The starting design is a nanobody whose three binding loops (CDR1 to CDR3) lie across strands and neighbouring loops of its target, a FAS1-like dehydratase domain-containing protein from a Marinimicrobia bacterium.

Target: MNQNSVGKIYPTFKYEVGLEKIFEYARATLSTNPYCTDPEYATQSHYGTVVAPPTFAAAYCYQALRNVFEDKELAMNIPRIVHGEQTFEFGEVVKSGDTISTTVTITDIIEKENKKGLKNQLLIMTTESVNQGGELVCIGRWTLVEKGSE

Starting binder: QVQLQESGGGLVQPGGSLRLSCAASGFTFGSSISYWVRQAPEKGLEWVSTIIDNDNEAYYKDSVKGRFTVSRDNAKNTLYLQMNSLKPEDAAQYYCAKAGFSDDSNSGNYGAKLYRGQGTQVTVSS

This is the structural model for those sequences.
Amino acid sequence: MNQNSVGKIYPTFKYEVGLEKIFEYARATLSTNPYCTDPEYATQSHYGTVVAPPTFAAAYCYQALRNVFEDKELAMNIPRIVHGEQTFEFGEVVKSGDTISTTVTITDIIEKENKKGLKNQLLIMTTESVNQGGELVCIGRWTLVEKGSE
Amino acid sequence: QVQLQESGGGLVQPGGSLRLSCAASGFTFGSSISYWVRQAPEKGLEWVSTIIDNDNEAYYKDSVKGRFTVSRDNAKNTLYLQMNSLKPEDAAQYYCAKAGFSDDSNSGNYGAKLYRGQGTQVTVSS
């Protein structure tokens, strides 16, 4: 990967949180949380509407992260990419009807030698997501490993 | 390591103006999301403004809308807060901030955290 891409910031992606998208996500992740799955329960709550589960960050960050994969200047060898660690820290709850703006930054590209003397590269990315009021909803750290060739 | 340094505070009369600056080292502001926050004596930390760089979008606390303008100069790697029509209730220590993960932040919490500098004092008095 191109080390000159460290510190690169990608264009902000806006995600509109739809009620049906929350339901689809909750079903796909086998959630039974009534704040996320039962509109009558959720609308009678102090939230006043359906809310997204914390892991919904995967949905609203997806296209922003995809822009990194599509960046030819980064020169990522996609067939050799494996997922590493993902870490999320949450702020305000995400509600049905919110618009979430996510920005991705390449935080670091770290070279590590494996047991066979091959050099792996770790791509560390940070996602930062705010709602339509400018309030922080999530910050994510995403680690990808580009495996060295044998 | 992220380091932020606020400047431009001072003493101003009600109705006056100040322009705060925030210089960064260890990172580039670029198109990243940035925040202005403030703290008055014996009060908690209060959010003032958010700027989303790519769209030039800015958000403001209701009490400062129309009086404050956040901006960025990427060539100088500097964040600004233009404060007009200052009121006594605007008197506070002002900080620029970035969200992050580091455990050695001033917040000391494992969670969504705002990194900030030492701040710059804004005093509004007759």

Numbering is sequential along each chain, not by an antibody scheme. Binder Tyr35 hydrogen-bonds to target Glu128, binder Glu57 forms a salt bridge with target Lys14, and CDR3 rests against target Glu89 and Ile139. All structures and binding effects here are computed rather than measured.

## Round 1

Problem: True or false: with isoleucine 52 to serine and aspartate 55 to glutamate, predicted binding weakens.

Solution: True, greatly. Both CDR2 residues originally graze target Thr12, and the mutant cannot be placed reliably. Such light contacts do not explain the loss.

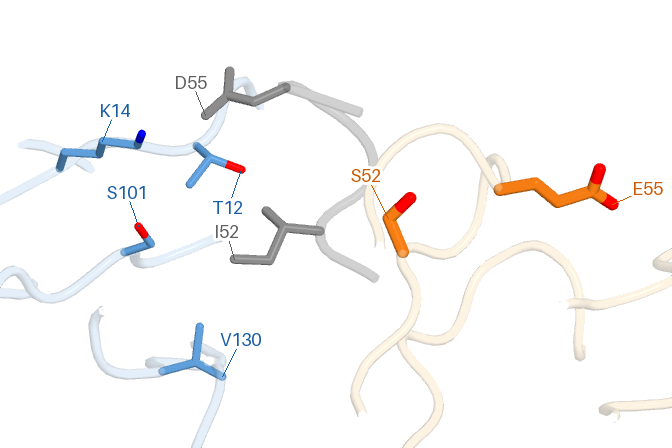
Isoleucine 52 to serine and aspartate 55 to glutamate (old gray, new orange), with target Thr12, Ser101 and Val130 (blue). Here and below, any dashes link polar atoms that lie close in one sampled model; a bond that most other predictions lack is treated as absent in the text.

## Round 2

Problem: What do glycine 30 to glutamate, glutamate 57 to aspartate, lysine 98 to aspartate and glycine 111 to leucine do to predicted affinity?

Solution: They lower it sharply, leaving no dependable pose. The shorter Asp57 may miss target Lys14, or leucine may crowd the spot where Gly111's backbone bonds to target Glu89.

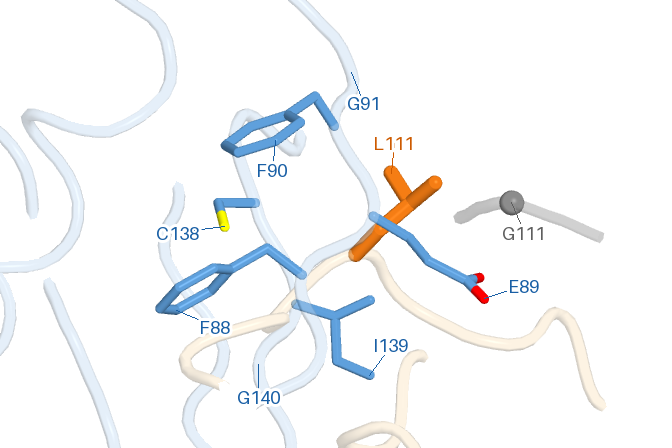
Glycine 111 to leucine, overlaid on the earlier pose, with target Glu89 and Ile139.

## Round 3

Problem: Verdict on asparagine 54 to proline and alanine 112 to glutamine?

Solution: Predicted to be about neutral, so the starting design remains the current lead. Position 54 gives up a hydrogen bond to target Tyr10, and position 112 one to target Glu89. Gains elsewhere, including a bond from binder Asp55 to target Thr12, may compensate.

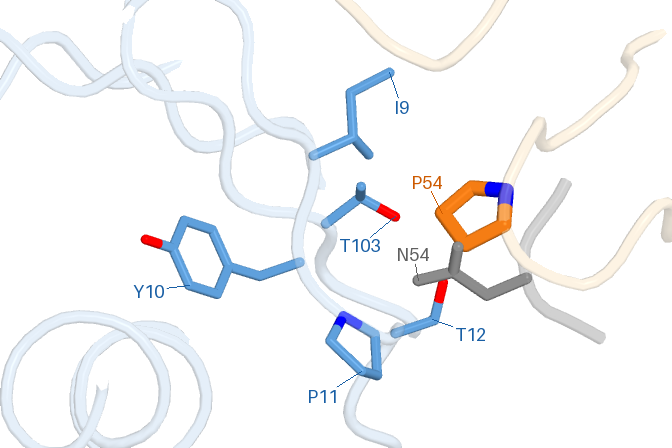
Asparagine 54 to proline, with target Ile9, Tyr10 and Thr12.

## Round 4

Problem: True or false: with isoleucine 33 to asparagine and asparagine 54 to proline, predicted binding weakens.

Solution: False; it improves, and this becomes the current lead. In CDR1, Ile33 only packs against the target, whereas Asn33 and neighbouring Ser32 make backbone hydrogen bonds to target Glu128. Pro54 leans on target Ile9. A polar residue may sit more easily beside the glutamate while proline stiffens CDR2, though neither is tested alone.

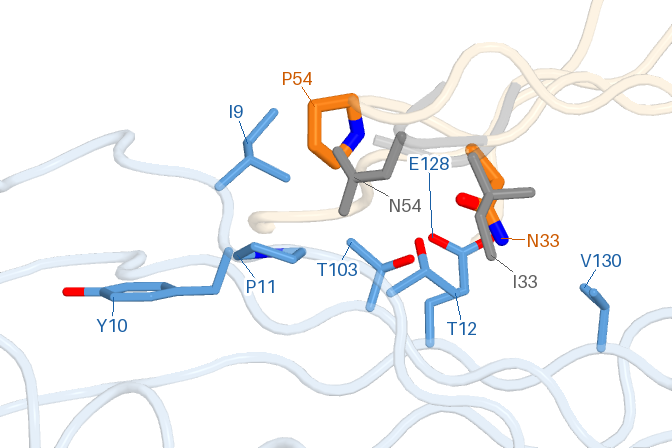
Isoleucine 33 to asparagine and asparagine 54 to proline, with target Ile9 and Glu128.

## Round 5

Problem: What do phenylalanine 101 to valine and glycine 111 to asparagine do to predicted affinity?

Solution: They raise it, and both CDR3 mutations carry forward. Val101 keeps phenylalanine's contacts with target Thr126 and Arg141, drops the others and adds Thr107. Position 111 makes only glancing contact before and after. The binder shifts, losing several CDR1 bonds to target Glu128, while its Tyr110 gains one to target Asp108. The smaller valine may permit this reseating.

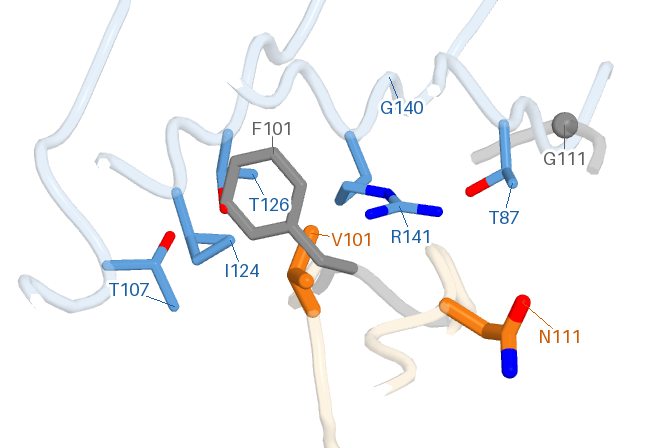
Phenylalanine 101 to valine and glycine 111 to asparagine, overlaid on the new pose, with target Thr87, Thr107 and Arg141.

## Round 6

Problem: Verdict on serine 32 to leucine and asparagine 33 to aspartate?

Solution: Highly detrimental in the prediction, with no reliable pose. Both original residues lie by target Glu128, which would plausibly repel an aspartate.

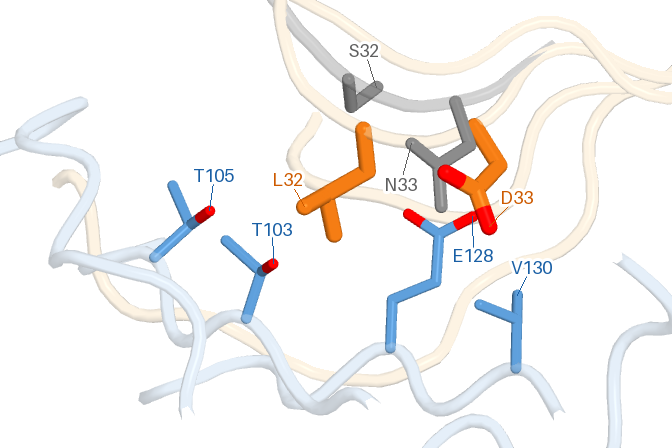
Serine 32 to leucine and asparagine 33 to aspartate, overlaid on the earlier pose, with target Thr103 and Glu128.

## Round 7

Problem: True or false: with alanine 99 to valine and valine 101 to tyrosine, modelled binding weakens.

Solution: True, by a wide margin. Position 99 keeps its partners, but Tyr101 trades target Thr126 and Arg141 for Ile124. The pose moves, and binder Tyr110 and Ala112 lose packing, perhaps because the new ring is too bulky.

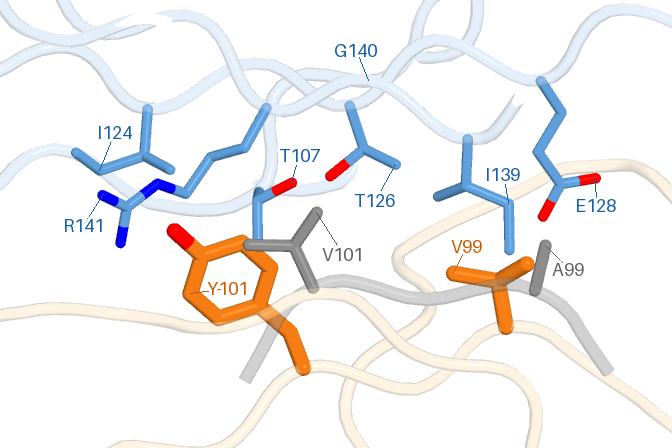
Alanine 99 to valine and valine 101 to tyrosine, with target Thr107, Ile124 and Ile139.

## Round 8

Problem: What do asparagine 33 to lysine, tyrosine 35 to asparagine, asparagine 111 to serine and alanine 112 to asparagine do to predicted affinity?

Solution: They cut it steeply, and no trustworthy pose emerges. One possible cause is removing Tyr35, which bonds to target Glu128 and covers the hydrophobic Val130 and Leu136.

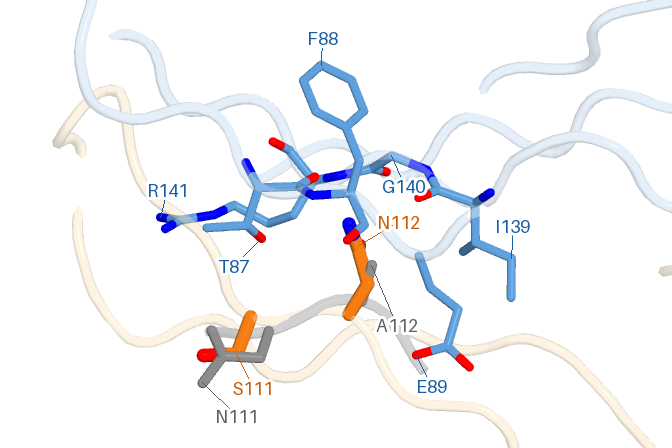
Asparagine 111 to serine and alanine 112 to asparagine, overlaid on the earlier pose, with target Thr87, Phe88 and Ile139.

## Round 9

Problem: Verdict on glycine 100 to alanine and tyrosine 110 to arginine?

Solution: Predicted to be very harmful, with the pose uncertain. Gly100 merely brushes target Ile139, but Tyr110 bonds to target Asp108 and Arg141 and lies against Ile124. Arginine lacks the ring and may be repelled by Arg141.

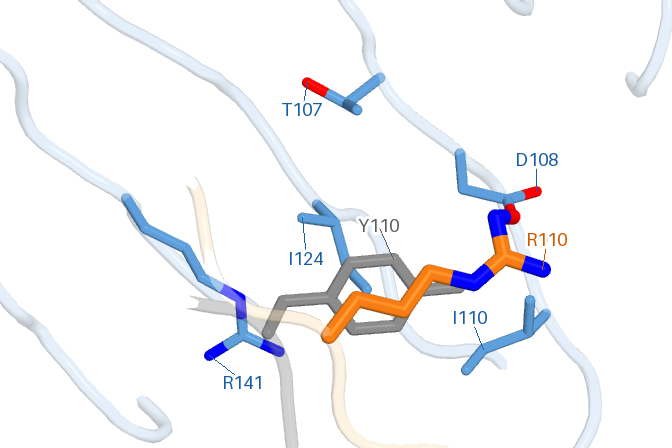
Tyrosine 110 to arginine, with target Asp108, Ile124 and Arg141.

## Round 10

Problem: True or false: with aspartate 55 to asparagine, alanine 99 to valine, aspartate 103 to arginine and alanine 112 to glutamine, predicted binding weakens.

Solution: False; it strengthens, and all four join the current lead. Where Ala112 only packs, the longer, polar Gln112 hydrogen-bonds to target Thr87 and Arg141. The pose shifts, and binder framework residue Trp47 bonds to target Glu92. Val99 keeps alanine's partners, Arg103 skims target Ile110, and position 55 still lacks stable contact. Credit cannot be assigned, and since Gln112 finds no steady partner in round 3, its role probably depends on its surroundings.

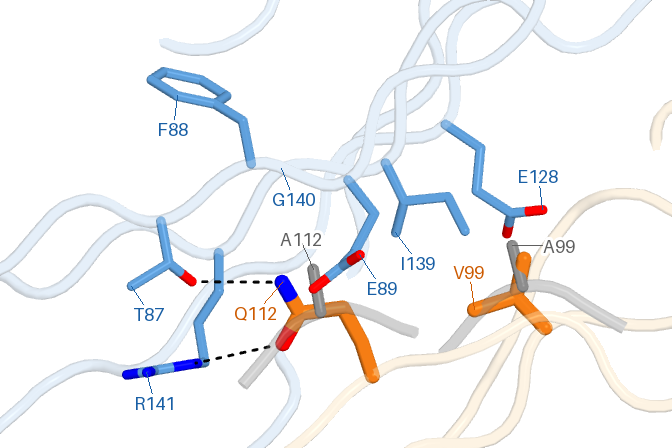
Alanine 112 to glutamine and alanine 99 to valine, with target Thr87, Ile139 and Arg141.

## Round 11

Problem: What do serine 32 to lysine and valine 101 to leucine do to computed affinity?

Solution: They reduce it greatly. In the current lead, Ser32 bonds to target Glu128 through both side chain and backbone; Lys32 instead lies against target Ile9. Leu101 still meets target Thr107, so the lost serine bonds seem the likelier cause.

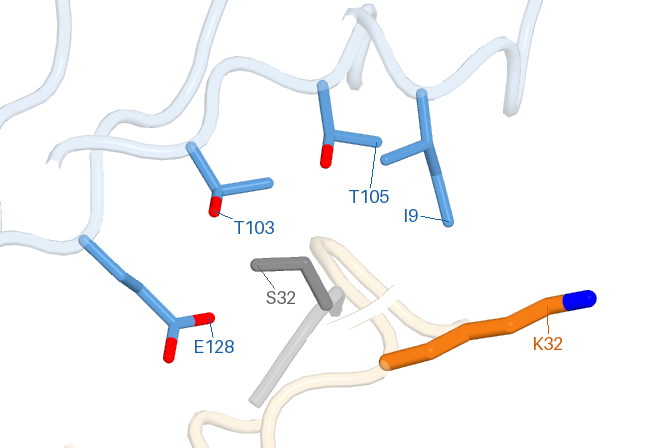
Serine 32 to lysine, with target Ile9, Thr103 and Glu128.

## Round 12

Problem: Verdict on tyrosine 110 to histidine and leucine 114 to serine?

Solution: Strongly detrimental to predicted binding, with no credible placement. Histidine may fall short of tyrosine's bond to target Asp108, and serine probably cannot replace leucine's hydrophobic contact with target Leu136.

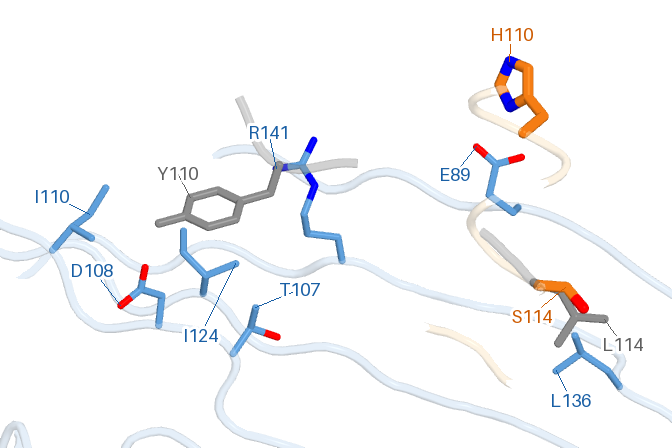
Tyrosine 110 to histidine and leucine 114 to serine, overlaid on the earlier pose, with target Asp108 and Leu136.

## Round 13

Problem: True or false: with valine 99 to tryptophan and glutamine 112 to tyrosine, predicted binding weakens.

Solution: True, severely. Trp99 adds contact with target Leu136, while binder Tyr35 loses it. Tyr112 exchanges bonds to target Thr87 and Arg141 for one to Thr126. The large rings may disturb their neighbours' fit.

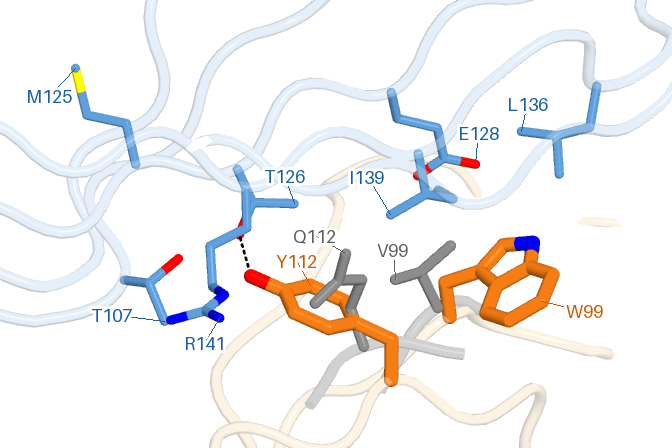
Valine 99 to tryptophan and glutamine 112 to tyrosine, with target Thr126, Leu136 and Ile139.

## Round 14

Problem: What do asparagine 33 to valine and proline 54 to asparagine do to expected affinity?

Solution: They lower it greatly. Val33 still touches target Glu128 and Asn54 regains its bond to target Tyr10, but binder Trp47 loses target Glu92 and Leu136. The local contacts do not explain the drop, although it mirrors round 4.

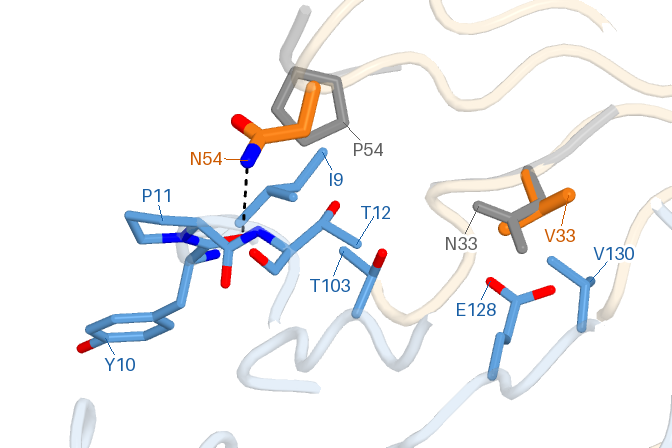
Asparagine 33 to valine and proline 54 to asparagine, with target Tyr10 and Glu128.

## Round 15

Problem: Verdict on proline 54 to lysine and leucine 114 to aspartate?

Solution: Predicted to be very damaging, with no settled pose. Pro54 only grazes target Ile9 and Tyr10 but may hold CDR2 in shape, and aspartate would put a charge where Leu114 meets hydrophobic target Leu136.

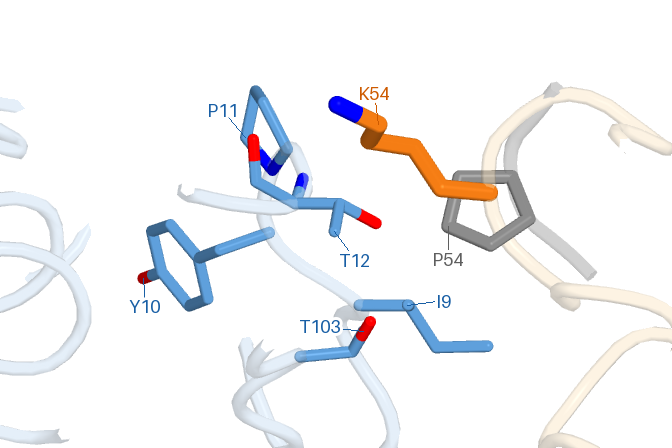
Proline 54 to lysine, overlaid on the earlier pose, with target Ile9 and Tyr10.

## What this target wants

The best design comes from round 10 and is predicted to bind far better than the start, with a confidently modelled interface. It carries Asn33, Pro54, Asn55, Val99, Val101, Arg103, Asn111 and Gln112.

Final binder: QVQLQESGGGLVQPGGSLRLSCAASGFTFGSSNSYWVRQAPEKGLEWVSTIIDPNNEAYYKDSVKGRFTVSRDNAKNTLYLQMNSLKPEDAAQYYCAKVGVSRDSNSGNYNQKLYRGQGTQVTVSS

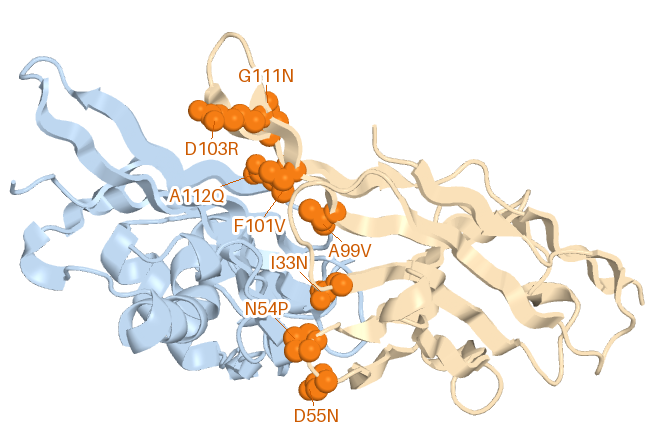
The final complex, with the target pale blue, the binder pale orange and mutated side chains as orange spheres.

The predictions favor uncharged hydrogen-bonding groups facing the target's polar residues: binder Ser32 and Tyr35 at target Glu128, with Asn33 alongside; binder Tyr110 at target Asp108; binder Gln112 at target Thr87 and Arg141; and binder Trp47 at target Glu92. They also favor modest hydrophobic side chains, with binder Val99, Val101 and Leu114 against target Ile139, Thr107 and Leu136 respectively. In CDR2, they favor Pro54 and keeping Glu57 paired with target Lys14.

Because mutations come in groups, individual warnings are inferences, but the predictions disfavor large rings at binder positions 99, 101 and 112, bulk at 32, charge at 33, polar residues at 114, and replacing Tyr35 or Tyr110.